# Editing a nanobody against a CobQ/CobB/MinD/ParA nucleotide-binding domain

The target is a CobQ/CobB/MinD/ParA nucleotide binding domain-containing protein from a bioreactor metagenome; the sequence may be one domain of it.

Target sequence: MVLIVAEPSVSGISDMERIIRTAEIFHTPLCVCVNKADINLEMTEQIERFCEEKQIPFVGTIPYDPLAVTAINDGITIVEIDCPSGRAVRQIYAETLRLLHAGVRGIKE

The binder is a nanobody, and residues in both chains are numbered sequentially.

Starting nanobody, the first parent sequence: EVQLVESGGGLVQPGGSLRLSCAASGSISYNYRQAWYRQAPGKGRELVAGIRISGVTKYADSVKGRFTISRDNAKNTLYLQMNSLRPEDTAVYYCAFIPTYRRSRDEFDYWGQGTLVTVSS

Co-folded model of the target and the binder:
């Protein structure tokens, strides 16, 4: 399974669409989340609606989090701290695993 | 399996307020749109308010400015704050989790059993 981490920008959407096209050629299962989702909620919603139309799972959003910059400078990962973006990443990871498990049982039948 | 349990309904006077809660049990995912619907006696079920995964909200015209949908993803709970209640808001209120992806057997619409709101003068 490929998790696409898109940004809510024109270039971010273009990059996402290119990755989707490649994954479809290889029949690779996909899901999408949006990073820095709160910097442009309108484009975040556009990505969500695009995924719904294409029947690609939209597994969540990650808020812009100044604490993520601090964690990188301190040499620790964002998932090691209890912050909004760290909680979001953990929840997206859990949903991605759920989709992988459900897809194996449902799709490969 | 996912079960949705609504609470917070009851009898209230016109102009009053109620807060509905919808607790989800089981394995609930981020890929669901969450919504409140209502059904008055003898009428069809209608959308009241919805919230997308992105957080964007939508309201029926009849409730705009009076009702607020919100959620707490950490608690898997959806809320509906209902202010300035009117007799025409009397209905059974249902929460619904509606998947944006419908390609597997785990991607069904989920509905609660409903909670009755009666606005009586």
């Amino acid at each position: 399974m490929v998790l696409i981490v898109a940004e809510p920008s024109v270039s971010g959407i273009s990059d996402m669409e290119r990755i989707i096209r490649t994954a479809e050629i290889f029949h690779t299962p996909l899901c999408v989340c949006v990073n820095k989702a709160d910097i442009n909620l309108e484009m975040t919603e556009q990505i969500e609606r695009f995924c719904e139309e294409k029947q690609i799972p939209f597994v969540g959003t990650i808020p812009y989090d100044p604490l993520a910059v601090t964690a990188i400078n301190d040499g620790i990962t964002i998932v090691e701290i209890d912050c909004p973006s760290g909680r979001a990443v953990r929840q997206i990871y859990a949903e991605t695993l759920r989709l992988l498990h459900a897809g194996v049982r449902g799709i490969k039948e | 399996e996912v079960q949705l349990v609504e609470s917070g309904g009851g009898l209230v006077q016109p102009g009053g307020s109620l807060r509905l809660s919808c607790a989800a049990s089981g394995s609930i995912s981020y890929n669901y749109r969450q919504a409140w619907y209502r059904q008055a006696p003898g009428k069809g079920r209608e959308l009241v308010a919805g919230i997308r995964i992105s957080g964007v909200t939508k309201y029926a015209d009849s409730v705009k400015g009076r009702f607020t949908i919100s959620r707490d993803n950490a608690k898997n709970t959806l809320y509906l704050q209902m202010n300035s209640l009117r007799p025409e808001d009397t209905a059974v209120y249902y929460c619904a989790f509606i998947p944006t992806y419908r390609r597997s057997r785990d991607e069904f619409d989920y509905w609660g059993q409903g909670t009755l709101v009666t606005v009586s003068s």

The structures and the changes in binding described here all come from computation; none was measured in a laboratory.

## S54→T

The S54→T mutant underperformed the parent sequence in silico, so the parent stayed as it was. S54 sits in CDR2, where it made two hydrogen bonds to the target's E48, one from its backbone and one from its side chain. The model found no reliable placement for T54. Threonine keeps the hydroxyl but adds a methyl group, so the extra bulk may be what this spot tolerated poorly.

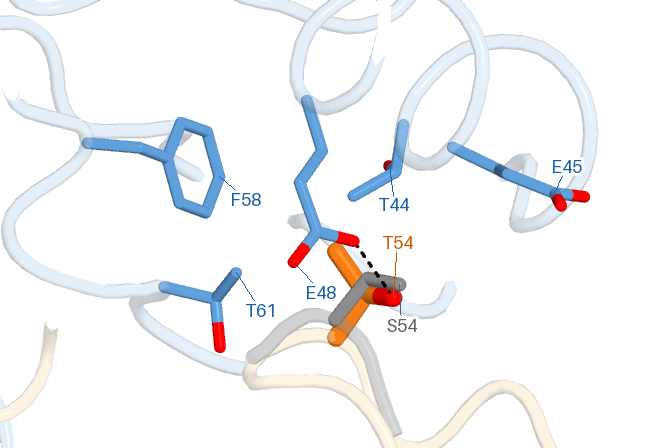
Close-up of S54→T, with the old side chain in gray, the new one in orange and the target's T44, E45, E48, F58 and T61 in blue. In every panel, a dashed line is a polar contact in that particular model; the description keeps to bonds found in a majority of the models.

## S27→Y

This CDR1 substitution made little difference: the mutant was predicted to bind about as well as the parent sequence, which was kept. S27 had only a marginal contact with the target's R98, while Y27 lay against that residue more fully. A larger aromatic side chain gave more contact, but apparently not contact that mattered much to the prediction.

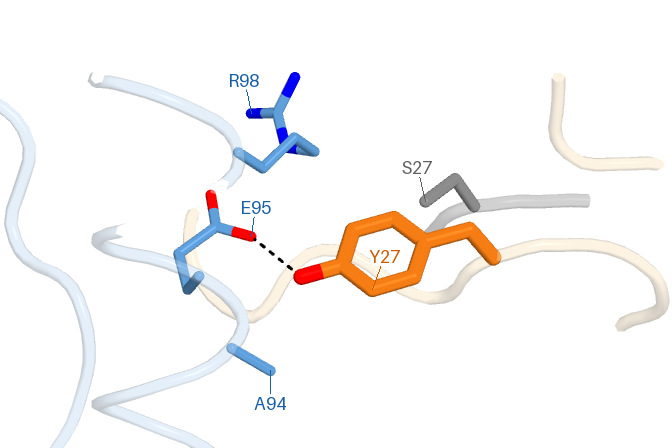
Close-up of S27→Y beside the target's A94, E95 and R98.

## Y101→R

The Y101→R mutant was predicted to bind more weakly than the parent sequence, and the substitution was dropped. In CDR3, Y101 rested against the target's Q55, I56 and P57, a loop stretch that includes two nonpolar residues. R101 had no dependable modelled position. A likely reason is that a charged, flexible side chain replaces an aromatic ring poorly against I56 and P57.

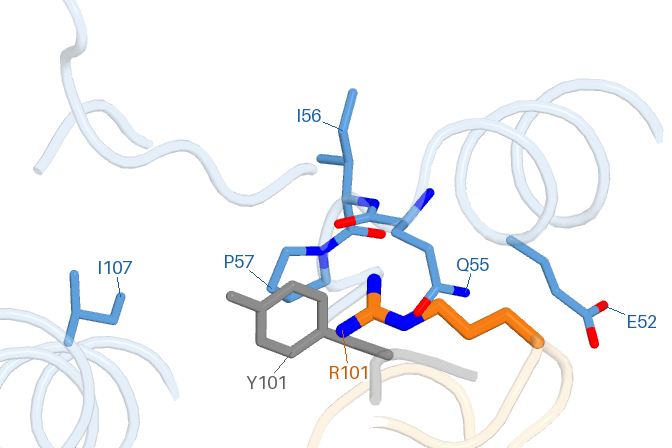
Close-up of Y101→R, with the mutant laid onto the parent's pose, near the target's E52, Q55, I56, P57 and I107.

## R102→Q

In silico, the R102→Q mutant performed on a par with the parent sequence, which remained in place. R102, next along CDR3, used its backbone to hydrogen-bond the target's Q55. In the mutant that bond was gone, and Q102 made only slight contact with Q55. Losing the positive charge and the modelled bond together cost little, which suggests that neither was critical here.

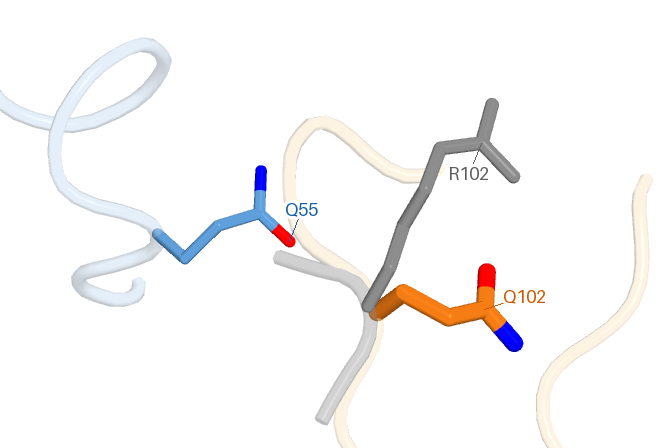
Close-up of R102→Q and the target's Q55.

## S54→K

Back in CDR2, the S54→K mutant underperformed the parent sequence by a wide margin in silico and was not carried forward. S54's paired hydrogen bonds to the target's E48 were again at stake, and K54 could not be placed with confidence. Lysine's positive charge might seem suited to a glutamate, but it is also much longer than serine. Size probably outweighed any benefit from charge.

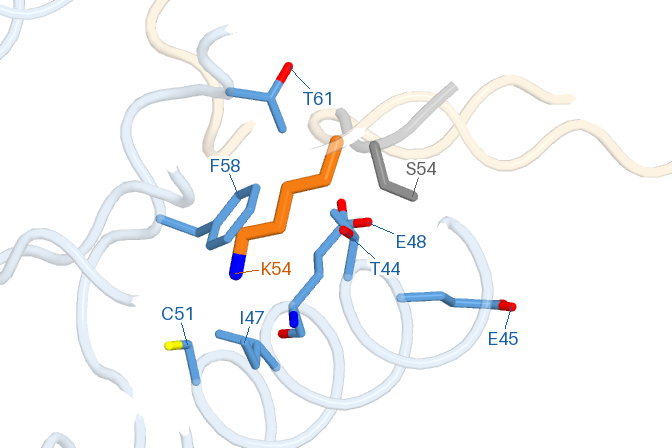
Close-up of S54→K, with the mutant laid onto the parent's pose, near the target's T44, E45, I47, E48, C51, F58 and T61.

## S54→T with T100→L

This double mutant, combining a CDR2 and a CDR3 substitution, was predicted to bind more weakly than the parent sequence, which stayed unchanged. S54 held the target's E48 as before, while T100 lay against E52 and hydrogen-bonded Q55 through its backbone. Neither T54 nor L100 had a trustworthy modelled position. S54→T had already underperformed alone, so this result does not reveal what T100→L contributed.

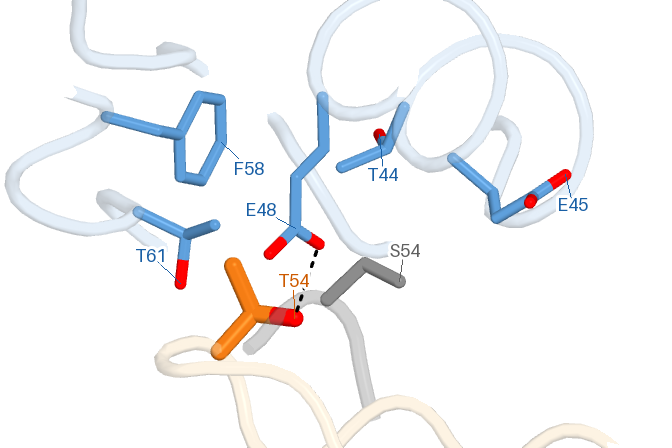
Close-up of the S54→T part of the double mutant, with the target's T44, E45, E48, F58 and T61.

## S54→M

The S54→M mutant fared far worse than the parent sequence in silico, and S54 was retained. Methionine has no hydroxyl with which to replace the serine side chain's hydrogen bond to the target's E48, and the model gave no firm position for M54. Its long, nonpolar side chain is probably a poor match for a place where a small polar residue met a glutamate.

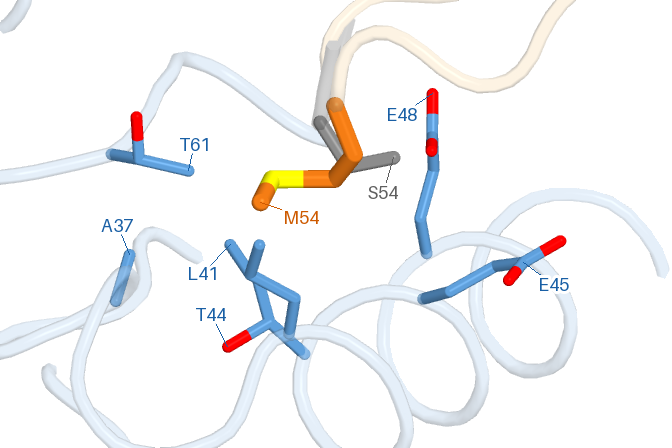
Close-up of S54→M among the target's A37, L41, T44, E45, E48 and T61.

## T100→D

Here a lone CDR3 substitution left the mutant underperforming the parent sequence in silico, so T100 was kept. T100 packed against the target's E52 and bonded to Q55 through its backbone. No confident arrangement emerged for D100. The plainest explanation is charge: aspartate puts a negative group beside the negative E52, where threonine was neutral.

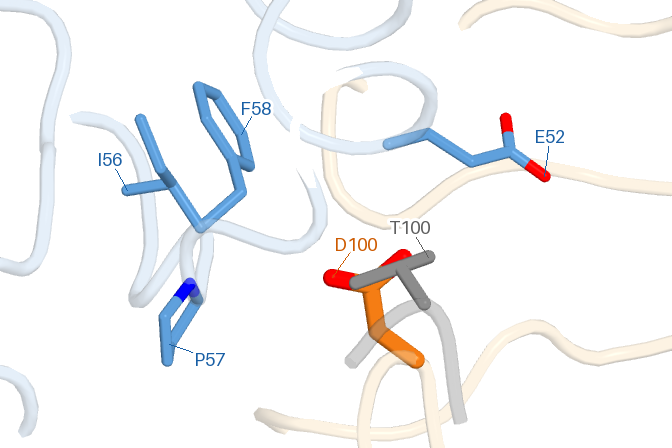
Close-up of T100→D with the target's E52, I56, P57 and F58.

## Y30→F

The Y30→F mutant was predicted to bind about as tightly as the parent sequence, which was left as it was. Y30, in CDR1, lay against the target's Q91, and F30 did the same. The two residues differ only by a hydroxyl group, and that group made no modelled hydrogen bond to the target in this parent, which fits the lack of change.

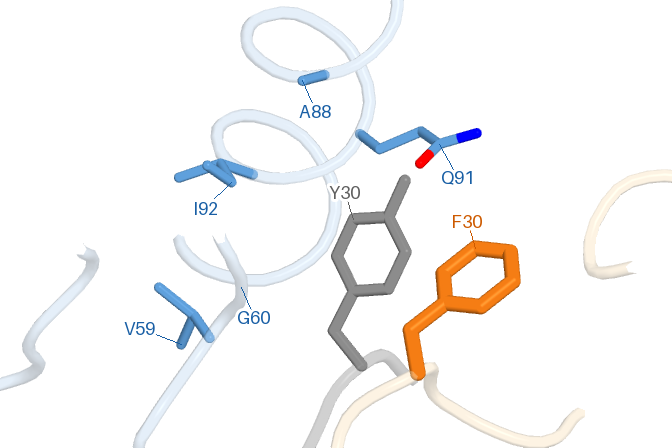
Close-up of Y30→F near the target's V59, G60, A88, Q91 and I92.

## R33→H

For this CDR1 substitution the prediction hardly moved: the mutant matched the parent sequence, and R33 was retained. R33 had formed a salt bridge with the target's E52. H33 made only faint contact with E48 and E52, and the nearby S29 also lost its hydrogen bond to E95. The contacts looked poorer without a matching drop in predicted binding, and they do not explain why.

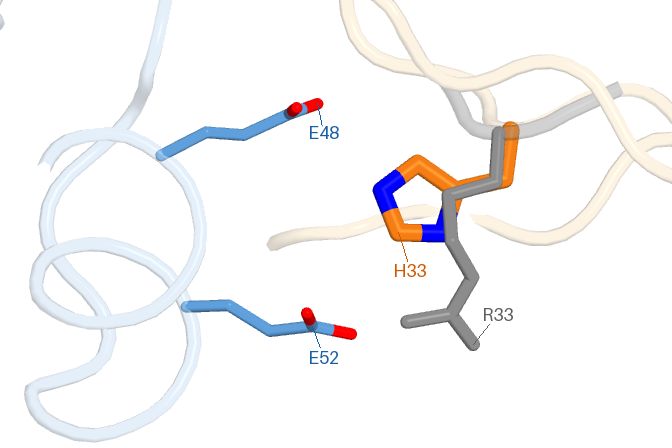
Close-up of R33→H facing the target's E48 and E52.

## I53→T

The I53→T mutant underperformed the parent sequence in silico and was set aside. I53, in CDR2, combined a backbone hydrogen bond to the target's E48 with nonpolar packing on F58. The model could not place T53 with any assurance. Threonine is smaller and more polar than isoleucine, so weaker packing against the phenylalanine is a reasonable explanation.

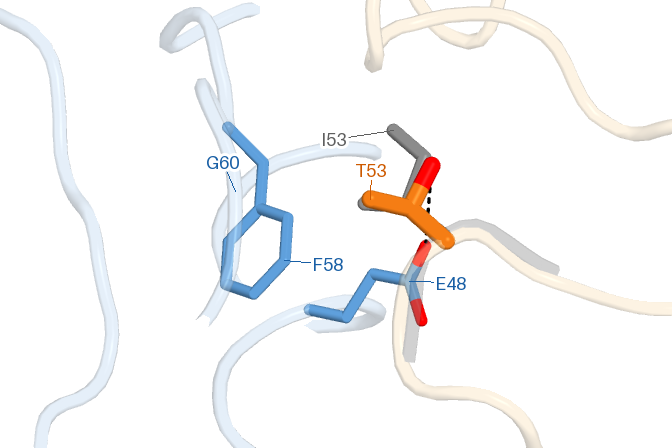
Close-up of I53→T with the target's E48, F58 and G60.

## S27→E

Replacing S27 with glutamate had no clear effect, and the parent sequence, predicted to bind equally well, was kept. The original serine in CDR1 had only a slight contact with the target's R98. Glutamate carries the opposite charge to that arginine, yet E27 made no lasting contact with the target. Opposite charges alone were evidently not enough to form a stable modelled interaction.

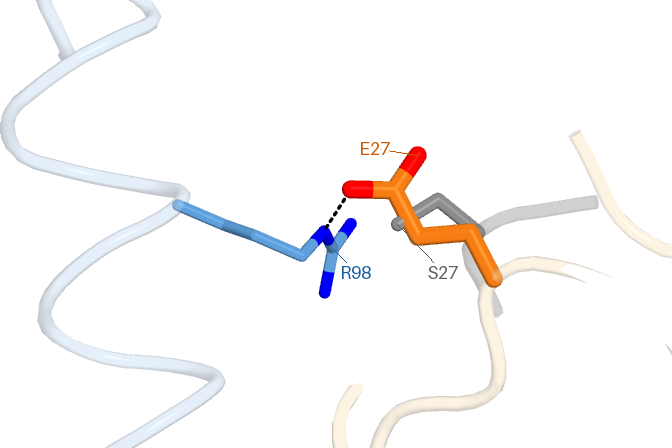
Close-up of S27→E and the target's R98.

## I53→S

The I53→S mutant was predicted to bind more weakly than its parent, so I53 remained. The contacts at stake were the backbone hydrogen bond to the target's E48 and the packing on F58. S53 had no well-defined modelled position. Serine is small and polar, offering the aromatic F58 little nonpolar surface, which may account for the decline.

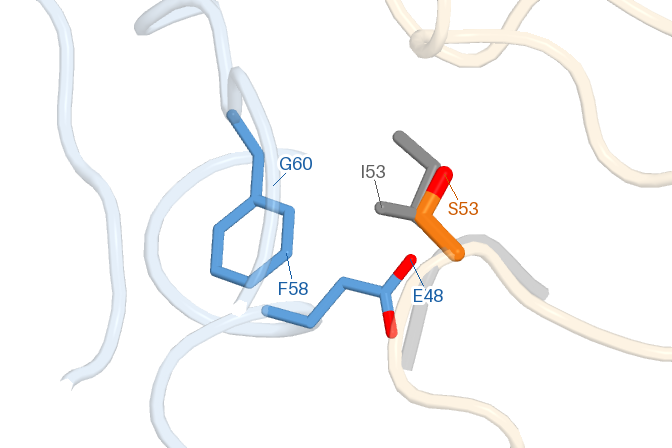
Close-up of I53→S with the target's E48, F58 and G60.

## Y101→D

With aspartate at this CDR3 position, the mutant underperformed the parent sequence in silico, and the tyrosine was kept. Y101 had covered the target's Q55, I56 and P57, whereas D101 lacked a credible modelled placement. Aspartate is short, charged and without a ring, so it probably cannot replace tyrosine's broad contact with this partly nonpolar surface.

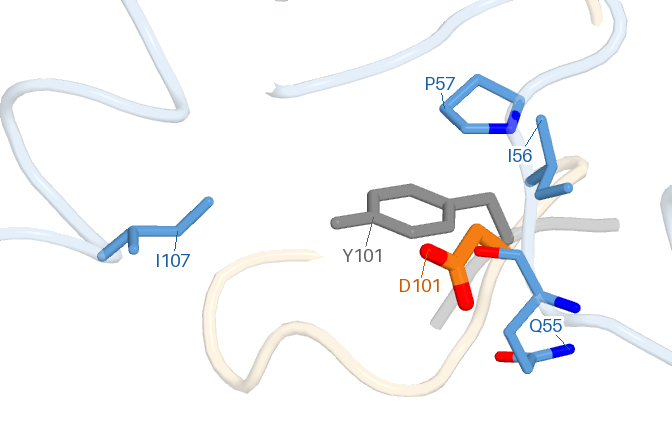
Close-up of Y101→D, with the mutant laid onto the parent's pose, near the target's Q55, I56, P57 and I107.

## N31→R with R33→D

This CDR1 double mutant was predicted to bind more weakly than the parent sequence and was not adopted. N31 had only light contact with the target's F58 and E95, while R33 held E52 in a salt bridge. Neither replacement could be placed confidently. D33 would bring negative charge toward a negative E52, a plausible source of trouble, but the two substitutions were not separated.

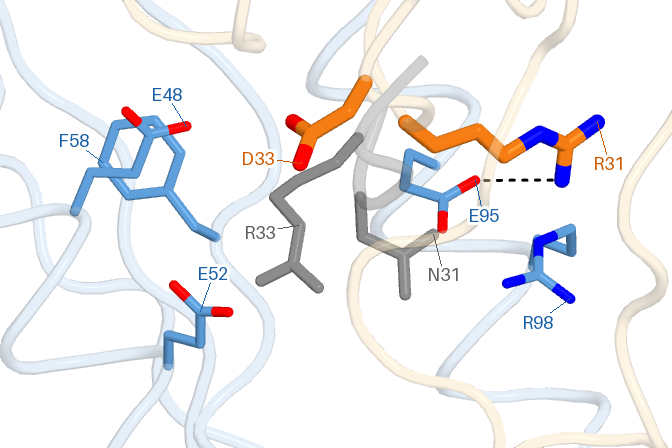
Close-up of N31→R and R33→D with the target's E48, E52, F58, E95 and R98.

## S104→I

The S104→I mutant outperformed the parent sequence in silico and became the new parent. S104, in CDR3, had no consistent contact with the target. I104 packed against the target's A102. Both side chains are nonpolar, so the likeliest reason for the gain is that isoleucine added a greasy contact where serine had offered none.

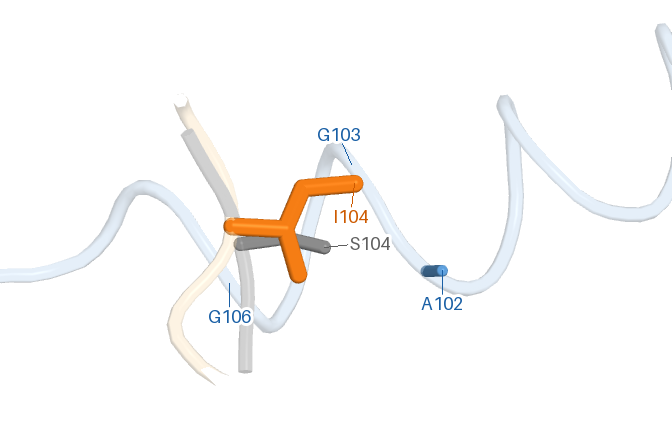
Close-up of S104→I beside the target's A102, G103 and G106.

## R103→K

Made in the parent that already carried I104, the R103→K mutant was predicted to bind more tightly and was carried forward. R103, in CDR3, had brushed the target's Q55, G106 and I107. K103 packed on Q55 and formed a backbone-to-backbone hydrogen bond with K108. Elsewhere, the binder's Y30 gained a hydrogen bond to Q91, while N31 lost its packing on V59. Both arginine and lysine are positively charged, so the new contacts are a likelier explanation than charge.

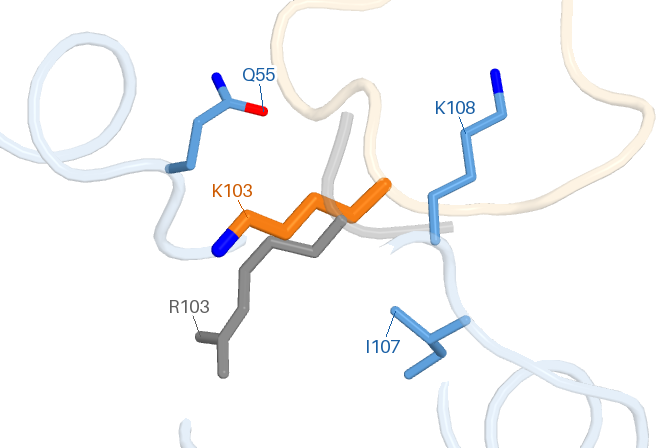
Close-up of R103→K with the target's Q55, I107 and K108.

## Y30→A with P99→L

Added to the parent carrying K103 and I104, this pair of substitutions outperformed it in silico and was kept. In CDR1, Y30 had packed on and hydrogen-bonded the target's Q91; A30 packed on E95 instead. In CDR3, P99 had made no steady contact, and L99 touched E52 only lightly.

Neighboring contacts also shifted. The binder's S29 gained packing on R98, R33 on E52 and V56 on L41, while R52 lost packing on E45, S54 on T44 and Y101 on the target's L99. Alanine's small size may have allowed some of this rearrangement, but the pair was tested only together, so neither substitution can be credited alone.

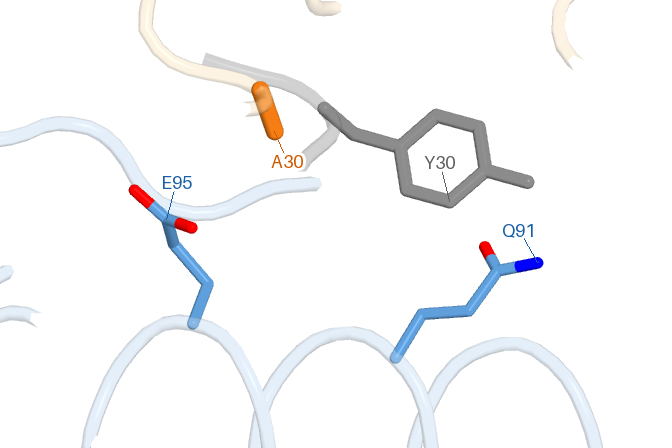
Close-up of the Y30→A part of the double mutant, with the target's Q91 and E95.

## The final design

The last mutant was the best overall. It combines Y30→A, P99→L, R103→K and S104→I, and is predicted to bind far more tightly than the starting nanobody, although confidence in its modelled interface is only moderate.

Final nanobody: EVQLVESGGGLVQPGGSLRLSCAASGSISANYRQAWYRQAPGKGRELVAGIRISGVTKYADSVKGRFTISRDNAKNTLYLQMNSLRPEDTAVYYCAFILTYRKIRDEFDYWGQGTLVTVSS

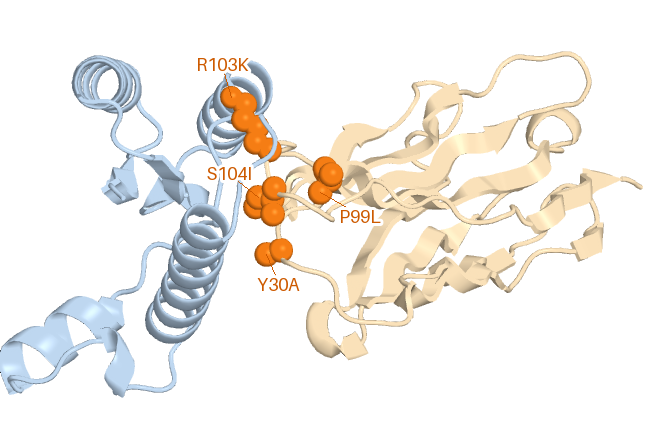
The whole final complex, with the target in pale blue, the binder in pale orange and the side chains that differ from the start as orange spheres.

## What this target wants from a binder

The predictions favor a CDR2 that keeps a small serine at position 54, beside the target's E48. Threonine, lysine and methionine all did worse there, the latter two by a wide margin. Next to it, position 53 favors a nonpolar side chain such as isoleucine against F58; the smaller, polar threonine and serine both underperformed.

In CDR3, an aromatic residue is favored at 101, over Q55 and P57, where neither positive nor negative charge worked as a replacement. Position 100 favors threonine over aspartate near E52, while leucine remains unresolved because it was tested only alongside S54→T. At 103 lysine was preferred to arginine, and at 104 nonpolar isoleucine, facing A102, was preferred to serine.

CDR1 looks more forgiving. Position 27 accepted very different side chains without a clear change, and R33 could become histidine at little predicted cost, even though its salt bridge with E52 persists in the final model. Negative charge at 33 is best treated with caution, since it was tried only with N31→R. Alanine at 30 and leucine at 99 are favored as a pair, with their separate contributions unknown.

Overall, the predictions favor small or nonpolar side chains fitted closely to the surface, and advise against bulk at 54, polar replacements at 53 and added negative charge near E52.